Target, a bacterial DUF7678 domain-containing protein: MPEHTITTDCVWRNWLGGTVDSLPFAAKICDINSPDGIDNGRVLKLFLYTEDGEQELAAYERGWSIYPTGKQEASMDALIAYCATLPPADDWHIQAGGENPTLC

Starting nanobody, with both chains numbered sequentially: QVQLVETGGGLVQPGGSLRLSCTASGFNIRNARMNWVRQAPGKGLEWLSGIIAVIDMIYYADSVKGRFTISRDNAKNTLYLQMNSLQPDDTAVYFCAKDKKFWSGNPGDLGGMAYWGQGTQVTVSS

This is the structural model for those sequences.
Amino acid sequence: MPEHTITTDCVWRNWLGGTVDSLPFAAKICDINSPDGIDNGRVLKLFLYTEDGEQELAAYERGWSIYPTGKQEASMDALIAYCATLPPADDWHIQAGGENPTLC
Amino acid sequence: QVQLVETGGGLVQPGGSLRLSCTASGFNIRNARMNWVRQAPGKGLEWLSGIIAVIDMIYYADSVKGRFTISRDNAKNTLYLQMNSLQPDDTAVYFCAKDKKFWSGNPGDLGGMAYWGQGTQVTVSS
């Protein structure tokens, strides 16, 4: 399995911000699976950006408006899978690898 | 190529209102932390408000909380500042500014604001 590097740099309510494979992201995550989420999953909104943070590579908000290709799709898929492993948002500060994420 | 252009300044009586606009080019404001900052005559820069549009996170300095409202129109790539209950000490040049990146650095940290407009003058006077 290819390895992917995910950092969690900040949180706000049920939003998580960080990087996946050096690509910045913002993800709004439901505590449980939702029919509004990506593939009926936990990720309700997802934005993936170029390394400089200026352009959208992926955008999901009630449907895909920008879908990534190539290696960026693999990075996005790894991020979505990672988000599905997270505890409910109220517990993120306790379980973020022993470090508390900063407010966005 | 990042450019920010403020408009909407002018002369207003005490107690009045103004709405400032900041039109951005070279990036999408949806993906940025955007700020309003002012400079009163003979004073330093004062951060007023900020927004991270994509996550709907909004910040206000205590000095303007309740009177000023930051907003945006992503389709027009434009940031707004609605200013109500204006008083003479709100007289200043008002700038919009873009942080280098939205996911790090403290909100309102002037040193993190990499791109600035030229400003618009607001004068509150009888």

All structures and binding outcomes described here were computed rather than measured.

## Mutant 1: R30I and I55F

Applied to the starting design, R30I and I55F strongly disfavored predicted binding. Binder R30 in CDR1 had formed salt bridges with target E56 and E61, while I55 in CDR2 lay against target W12, W15 and C104. The mutant could not be placed reliably, so lost charge pairing and aromatic crowding were only possible explanations.

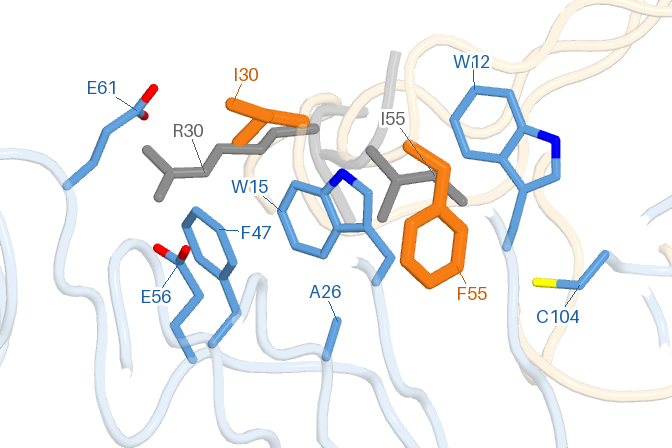
R30I and I55F near target W12, W15, E56 and E61, with old side chains gray, new ones orange and target residues blue. Only one of the repeated predictions is pictured each time, with dashes for its possible hydrogen bonds; the text goes by what most predictions agree on, which may be fewer bonds.

## Mutant 2: K98D and K100A

With K98D and K100A, predicted binding came out weaker than for the starting design. In CDR3, K98 had paired with target E54, which K100 only grazed. No dependable structure emerged, but removing two positive charges and adding a carboxylate near a glutamate plausibly turned attraction into repulsion.

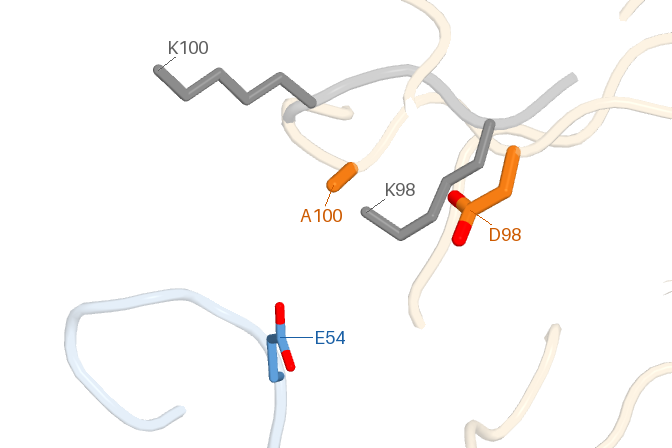
K98D and K100A beside target E54.

## Mutant 3: F27N and N31Y

The binder bearing F27N and N31Y was predicted to engage the target less tightly than the starting design. In CDR1, N31 had hydrogen-bonded to target Y49 and touched E56, while F27 merely brushed target E54. The new arrangement was uncertain. Tyrosine may have fitted poorly, or losing phenylalanine may have unsettled the loop.

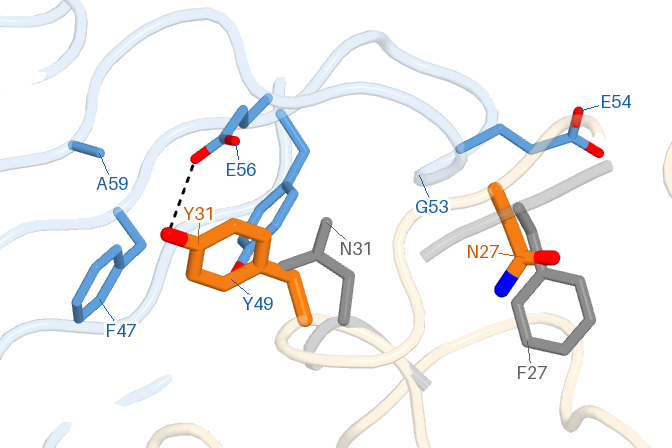
F27N and N31Y near target Y49, E54 and E56.

## Mutant 4: M57K and K100R

M57K with K100R gave predicted binding on par with the starting design, which was retained. In CDR2, K57 kept methionine's contacts with target W12 and C104 and added a hydrogen bond to the C104 backbone. Lysine's long hydrocarbon stem apparently substituted for methionine. Binder R100 stayed peripheral, skimming target D52 instead of E54.

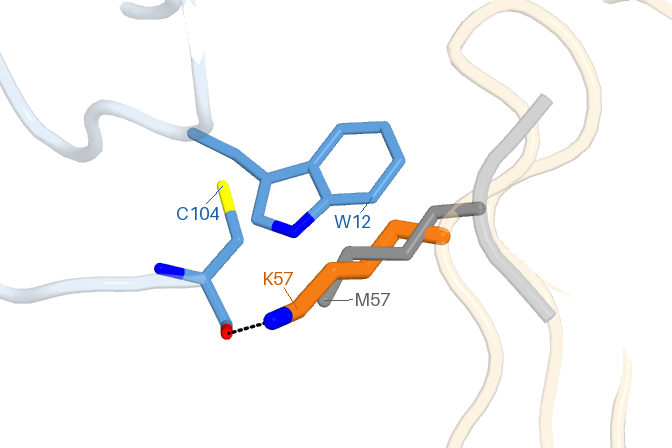
M57K against target W12 and C104.

## Mutant 5: N31D and M57I

In the N31D and M57I mutant, the modelled interaction was greatly weakened, and no reliable complex was obtained. Aspartate would have put a negative charge beside target E56, while branched isoleucine might have fitted target W12 and C104 less well than flexible methionine.

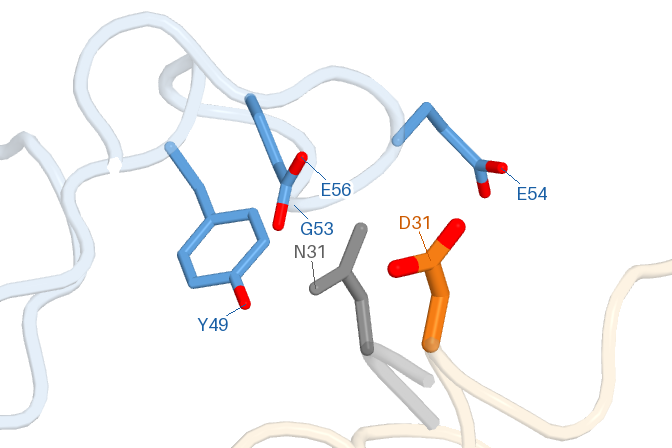
N31D near target Y49, E54 and E56.

## Mutant 6: N31Y and V54F

N31Y and V54F made a much worse predicted binder. V54 in CDR2 had rested on target F47, where a phenyl ring may have lacked room, although the mutant's placement was unresolved. The loss exceeded that of mutant 3, which shared N31Y, suggesting that V54F was the more damaging partner mutation.

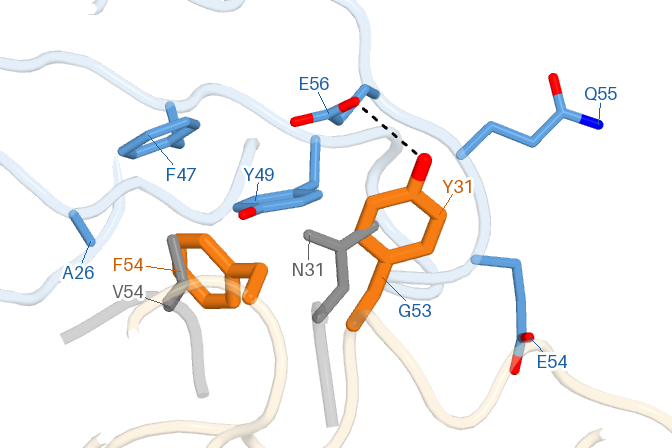
N31Y and V54F near target A26, F47, Y49 and E56.

## Mutant 7: M57K and S104K

Applied to the starting design, M57K and S104K favored predicted binding, giving the best design so far. Binder K57 again hydrogen-bonded to target C104. In CDR3, K104 just reached target D9, whereas serine had made no lasting contact. Neighboring W103 left target P24, met A26 and gained hydrogen bonds to the G18 and F25 backbones. Comparison with mutant 4 suggested that S104K helped indirectly, by reseating this tryptophan, though it was not tested alone.

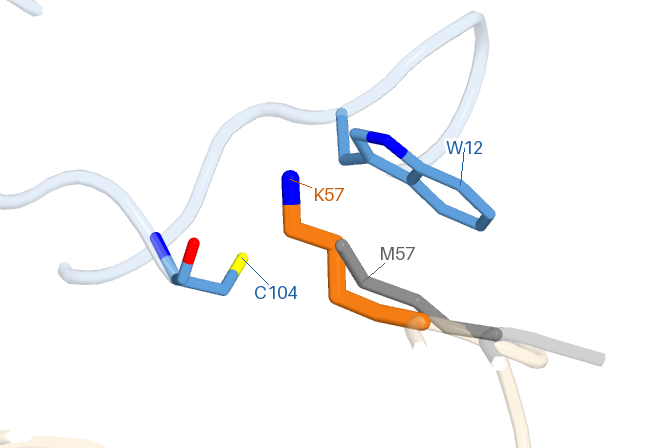
M57K beside target W12 and C104.

## Mutant 8: N31F and W103F

With N31F and W103F, computed binding came out weaker than for the best design so far. Binder F31 still touched target Y49 and E56 and added F47, but lost asparagine's hydrogen bonds. Binder F103 lost the bonds to target G18 and F25. Phenylalanine's nonpolar ring apparently could not make up for polar contacts at one or both sites.

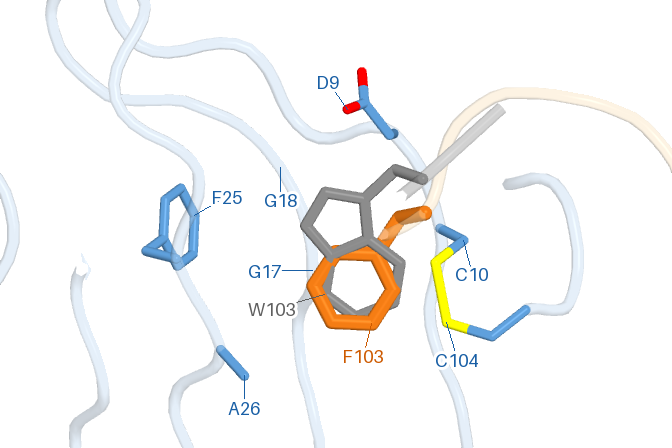
W103F among target C10, G17, G18, F25 and A26.

## Mutant 9: I55M and K57P

The binder bearing I55M and K57P was predicted to hold the target far less tightly than the best design so far. Its M55 retained target W12 and W15 and added A26 and C104, while its P57 lost the hydrogen bond to C104. Proline's rigid backbone may have strained CDR2, since the contacts alone hardly explained so large a loss.

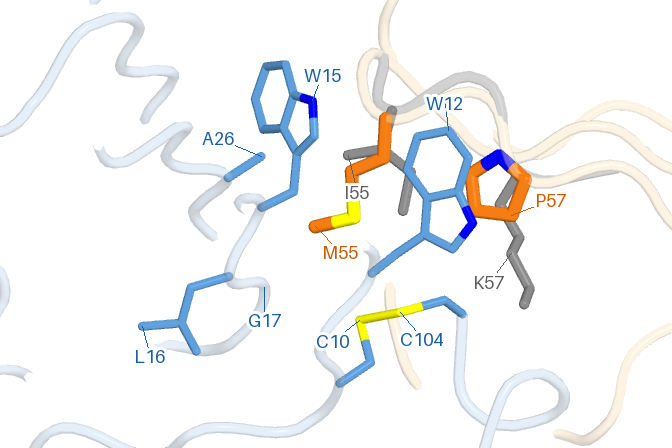
I55M and K57P near target W12, W15, A26 and C104.

## Mutant 10: D56V and W103G

D56V with W103G gave much looser expected binding and no trustworthy structure. Binder D56 had only grazed target W12, but W103 had spanned target D9, C10, G17, G18, F25 and A26. Glycine removed that entire side chain and probably loosened CDR3, though D56V could also have contributed.

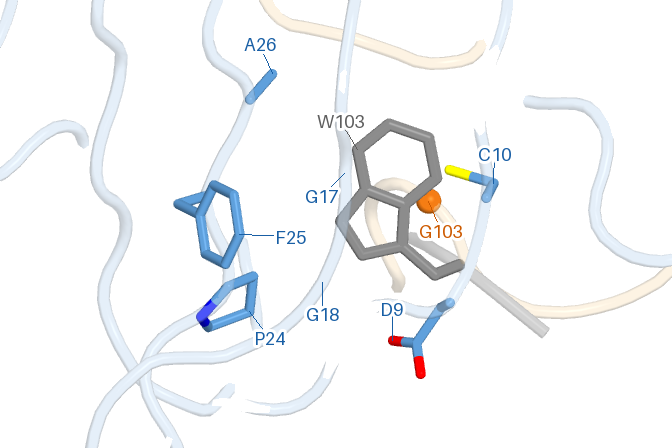
W103G among target D9, C10, G18, F25 and A26.

## Mutant 11: I55L and F102I

In the I55L and F102I mutant, the predicted interaction was strengthened, and both mutations were kept. Binder L55 met target W12 and W15 as isoleucine had, while I102 gave up phenylalanine's contact with target Y49. Binder N31 lost its hydrogen bond to Y49, and K98 its salt bridge to target E54. These contacts did not explain the gain, but suggested that those three interactions were dispensable.

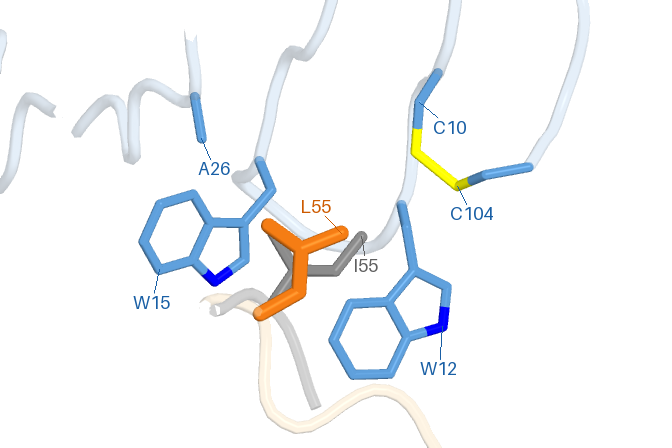
I55L against target W12 and W15.

## Mutant 12: R30K and K57N

R30K and K57N made a far poorer predicted binder, with no settled position on the target. Binder R30 had paired with target E56, and K57 had lain along target W12 and C104. Lysine offers fewer hydrogen-bond donors than arginine, and short, polar asparagine may have covered the tryptophan poorly.

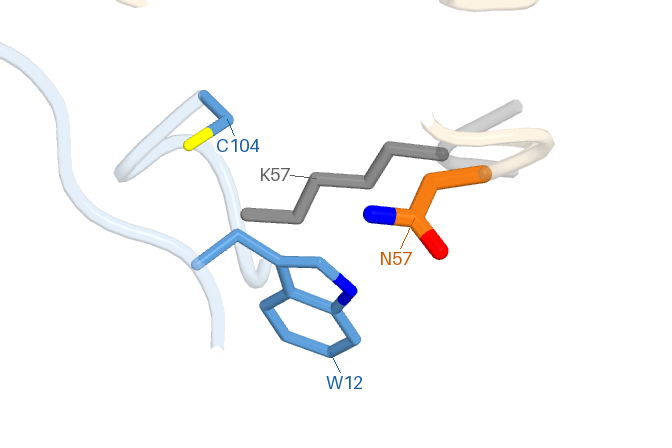
K57N near target W12 and C104.

## Mutant 13: K57R and Y59N

Applied to the best design so far, K57R and Y59N disfavored predicted binding. In CDR2, R57 preserved lysine's packing and added a hydrogen bond to target C104. Binder N59, however, lost both tyrosine's packing against C104 and its bond to that backbone, probably because asparagine was too short to reach.

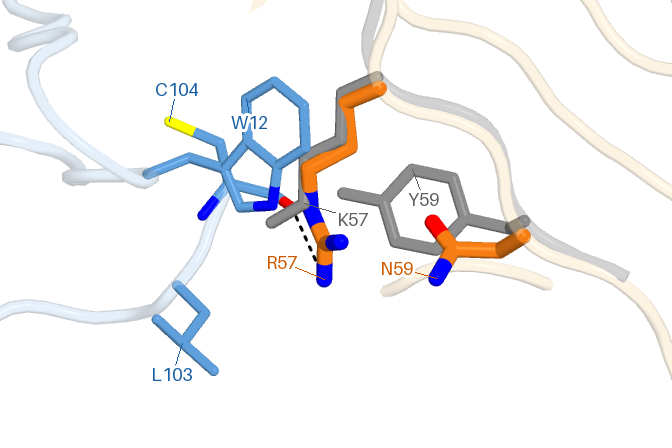
K57R and Y59N near target W12, L103 and C104.

## Mutant 14: L55W and Y59W

With L55W and Y59W, modelled binding came out far weaker. Binder W55 spread beyond target W12 and W15 onto C10, V11, L16, G17 and C104. Meanwhile, target C104 lost its hydrogen bond from binder position 59 and its packing with binder I52 and W103. The larger rings may have displaced better-fitting neighbors.

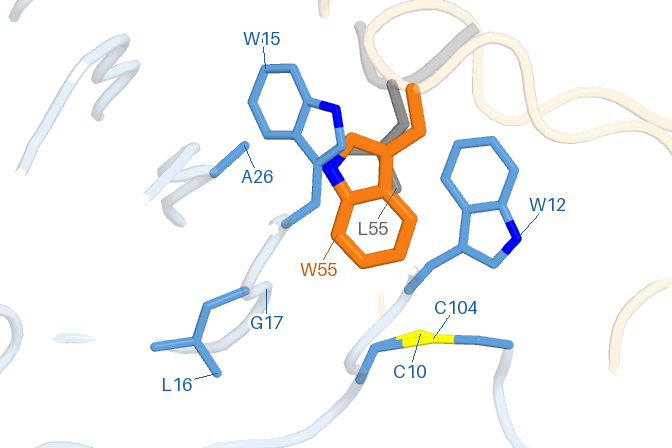
L55W among target C10, W12, W15 and C104.

## Mutant 15: V54L and L55W

The binder bearing V54L and L55W was predicted to engage the target much less tightly. Its L54 touched target W15 as well as F47, and its W55 again spread widely. Binder N31 regained its hydrogen bond to target Y49, but W103 lost its bond to target G18. Two large losses sharing L55W pointed to overcrowding at position 55.

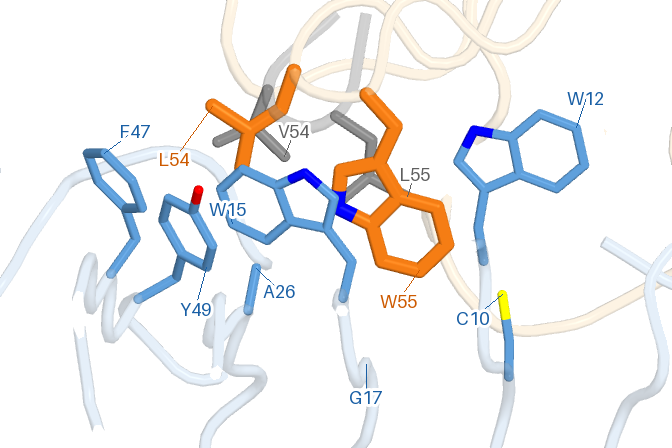
V54L and L55W near target W12, W15, G17 and F47.

## Mutant 16: L55M and Y115F

In the L55M and Y115F mutant, the computed interaction was strengthened, and both mutations were carried forward. Binder M55 kept target W12 and W15 and reached C10, although W103 lost contact with target C104. Position 115 in CDR3 made no lasting contact before or after. Flexible methionine plausibly filled its site better, which would implicate proline in mutant 9, but an indirect effect of Y115F remained possible.

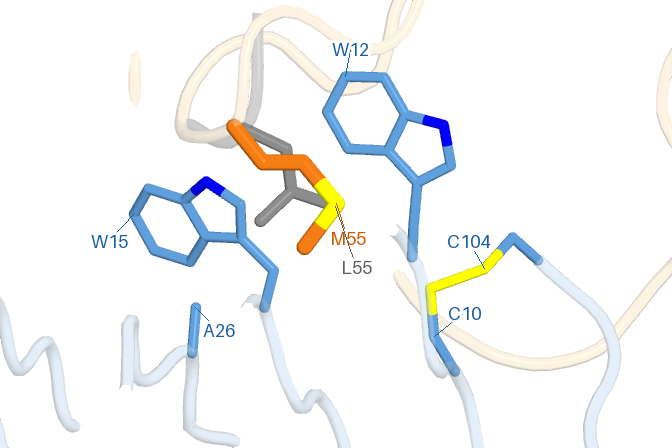
L55M against target C10, W12 and W15.

## Mutant 17: R30K and N31V

R30K and N31V made a worse predicted binder. Binder R30 had rested on target F47 and paired with E61, whereas lysine paired only with E56. Binder V31 retained target Y49 and E56, and I102 gained contact with Y49. Arginine's flat charged group, asparagine's polarity or both probably suited this aromatic, acidic patch better.

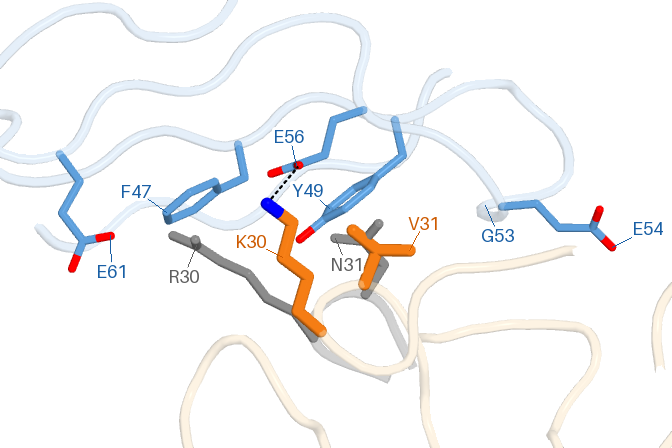
R30K and N31V near target F47, Y49, E56 and E61.

## Mutant 18: G26K and K57L

Applied to the best design so far, G26K and K57L were predicted to be binding-neutral and were not kept. Position 26 in CDR1 made no stable target contact with either residue. Binder L57 met target W12 and C104 as lysine had, suggesting that packing mattered more there than charge.

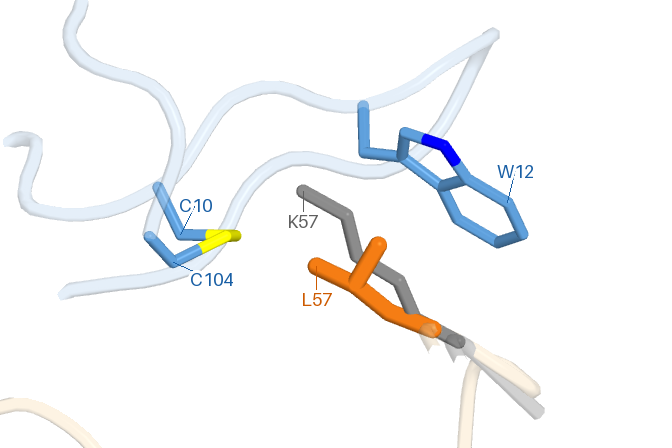
K57L beside target C10, W12 and C104.

## What the predictions favored

Mutant 16 was the best overall, with far stronger predicted binding than the starting design. It carried I55M, M57K, F102I, S104K and Y115F.

Final nanobody: QVQLVETGGGLVQPGGSLRLSCTASGFNIRNARMNWVRQAPGKGLEWLSGIIAVMDKIYYADSVKGRFTISRDNAKNTLYLQMNSLQPDDTAVYFCAKDKKIWKGNPGDLGGMAFWGQGTQVTVSS

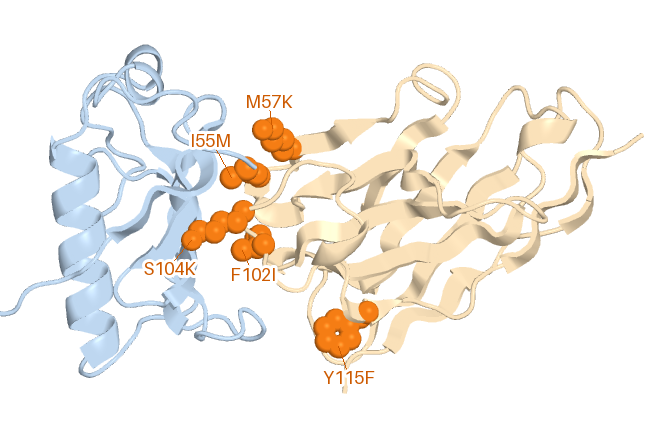
The final complex, with the target pale blue, the binder pale orange and side chains that differ from the start as orange spheres.

The predictions favored tryptophan at binder position 103, packed among the target's strands and hydrogen-bonded to the G18 and F25 backbones. In CDR2, they favored compact V54 against target F47 and flexible, hydrophobic M55 against target C10, W12 and W15. Position 57 accepted methionine, lysine or leucine, while binder R33, I52 and Y59 held the target's terminal C104. In CDR1, R30 and a small, neutral, polar N31 suited the target's F47, Y49, E56 and E61.

Because mutations came in pairs, individual cautions remained inferences. The predictions argued against large rings at binder positions 54 and 55, acids at 31 and 98, proline or asparagine at 57, and replacing R30, Y59 or W103. Side chains that fitted without displacing their neighbors generally fared better than those that simply touched more of the target.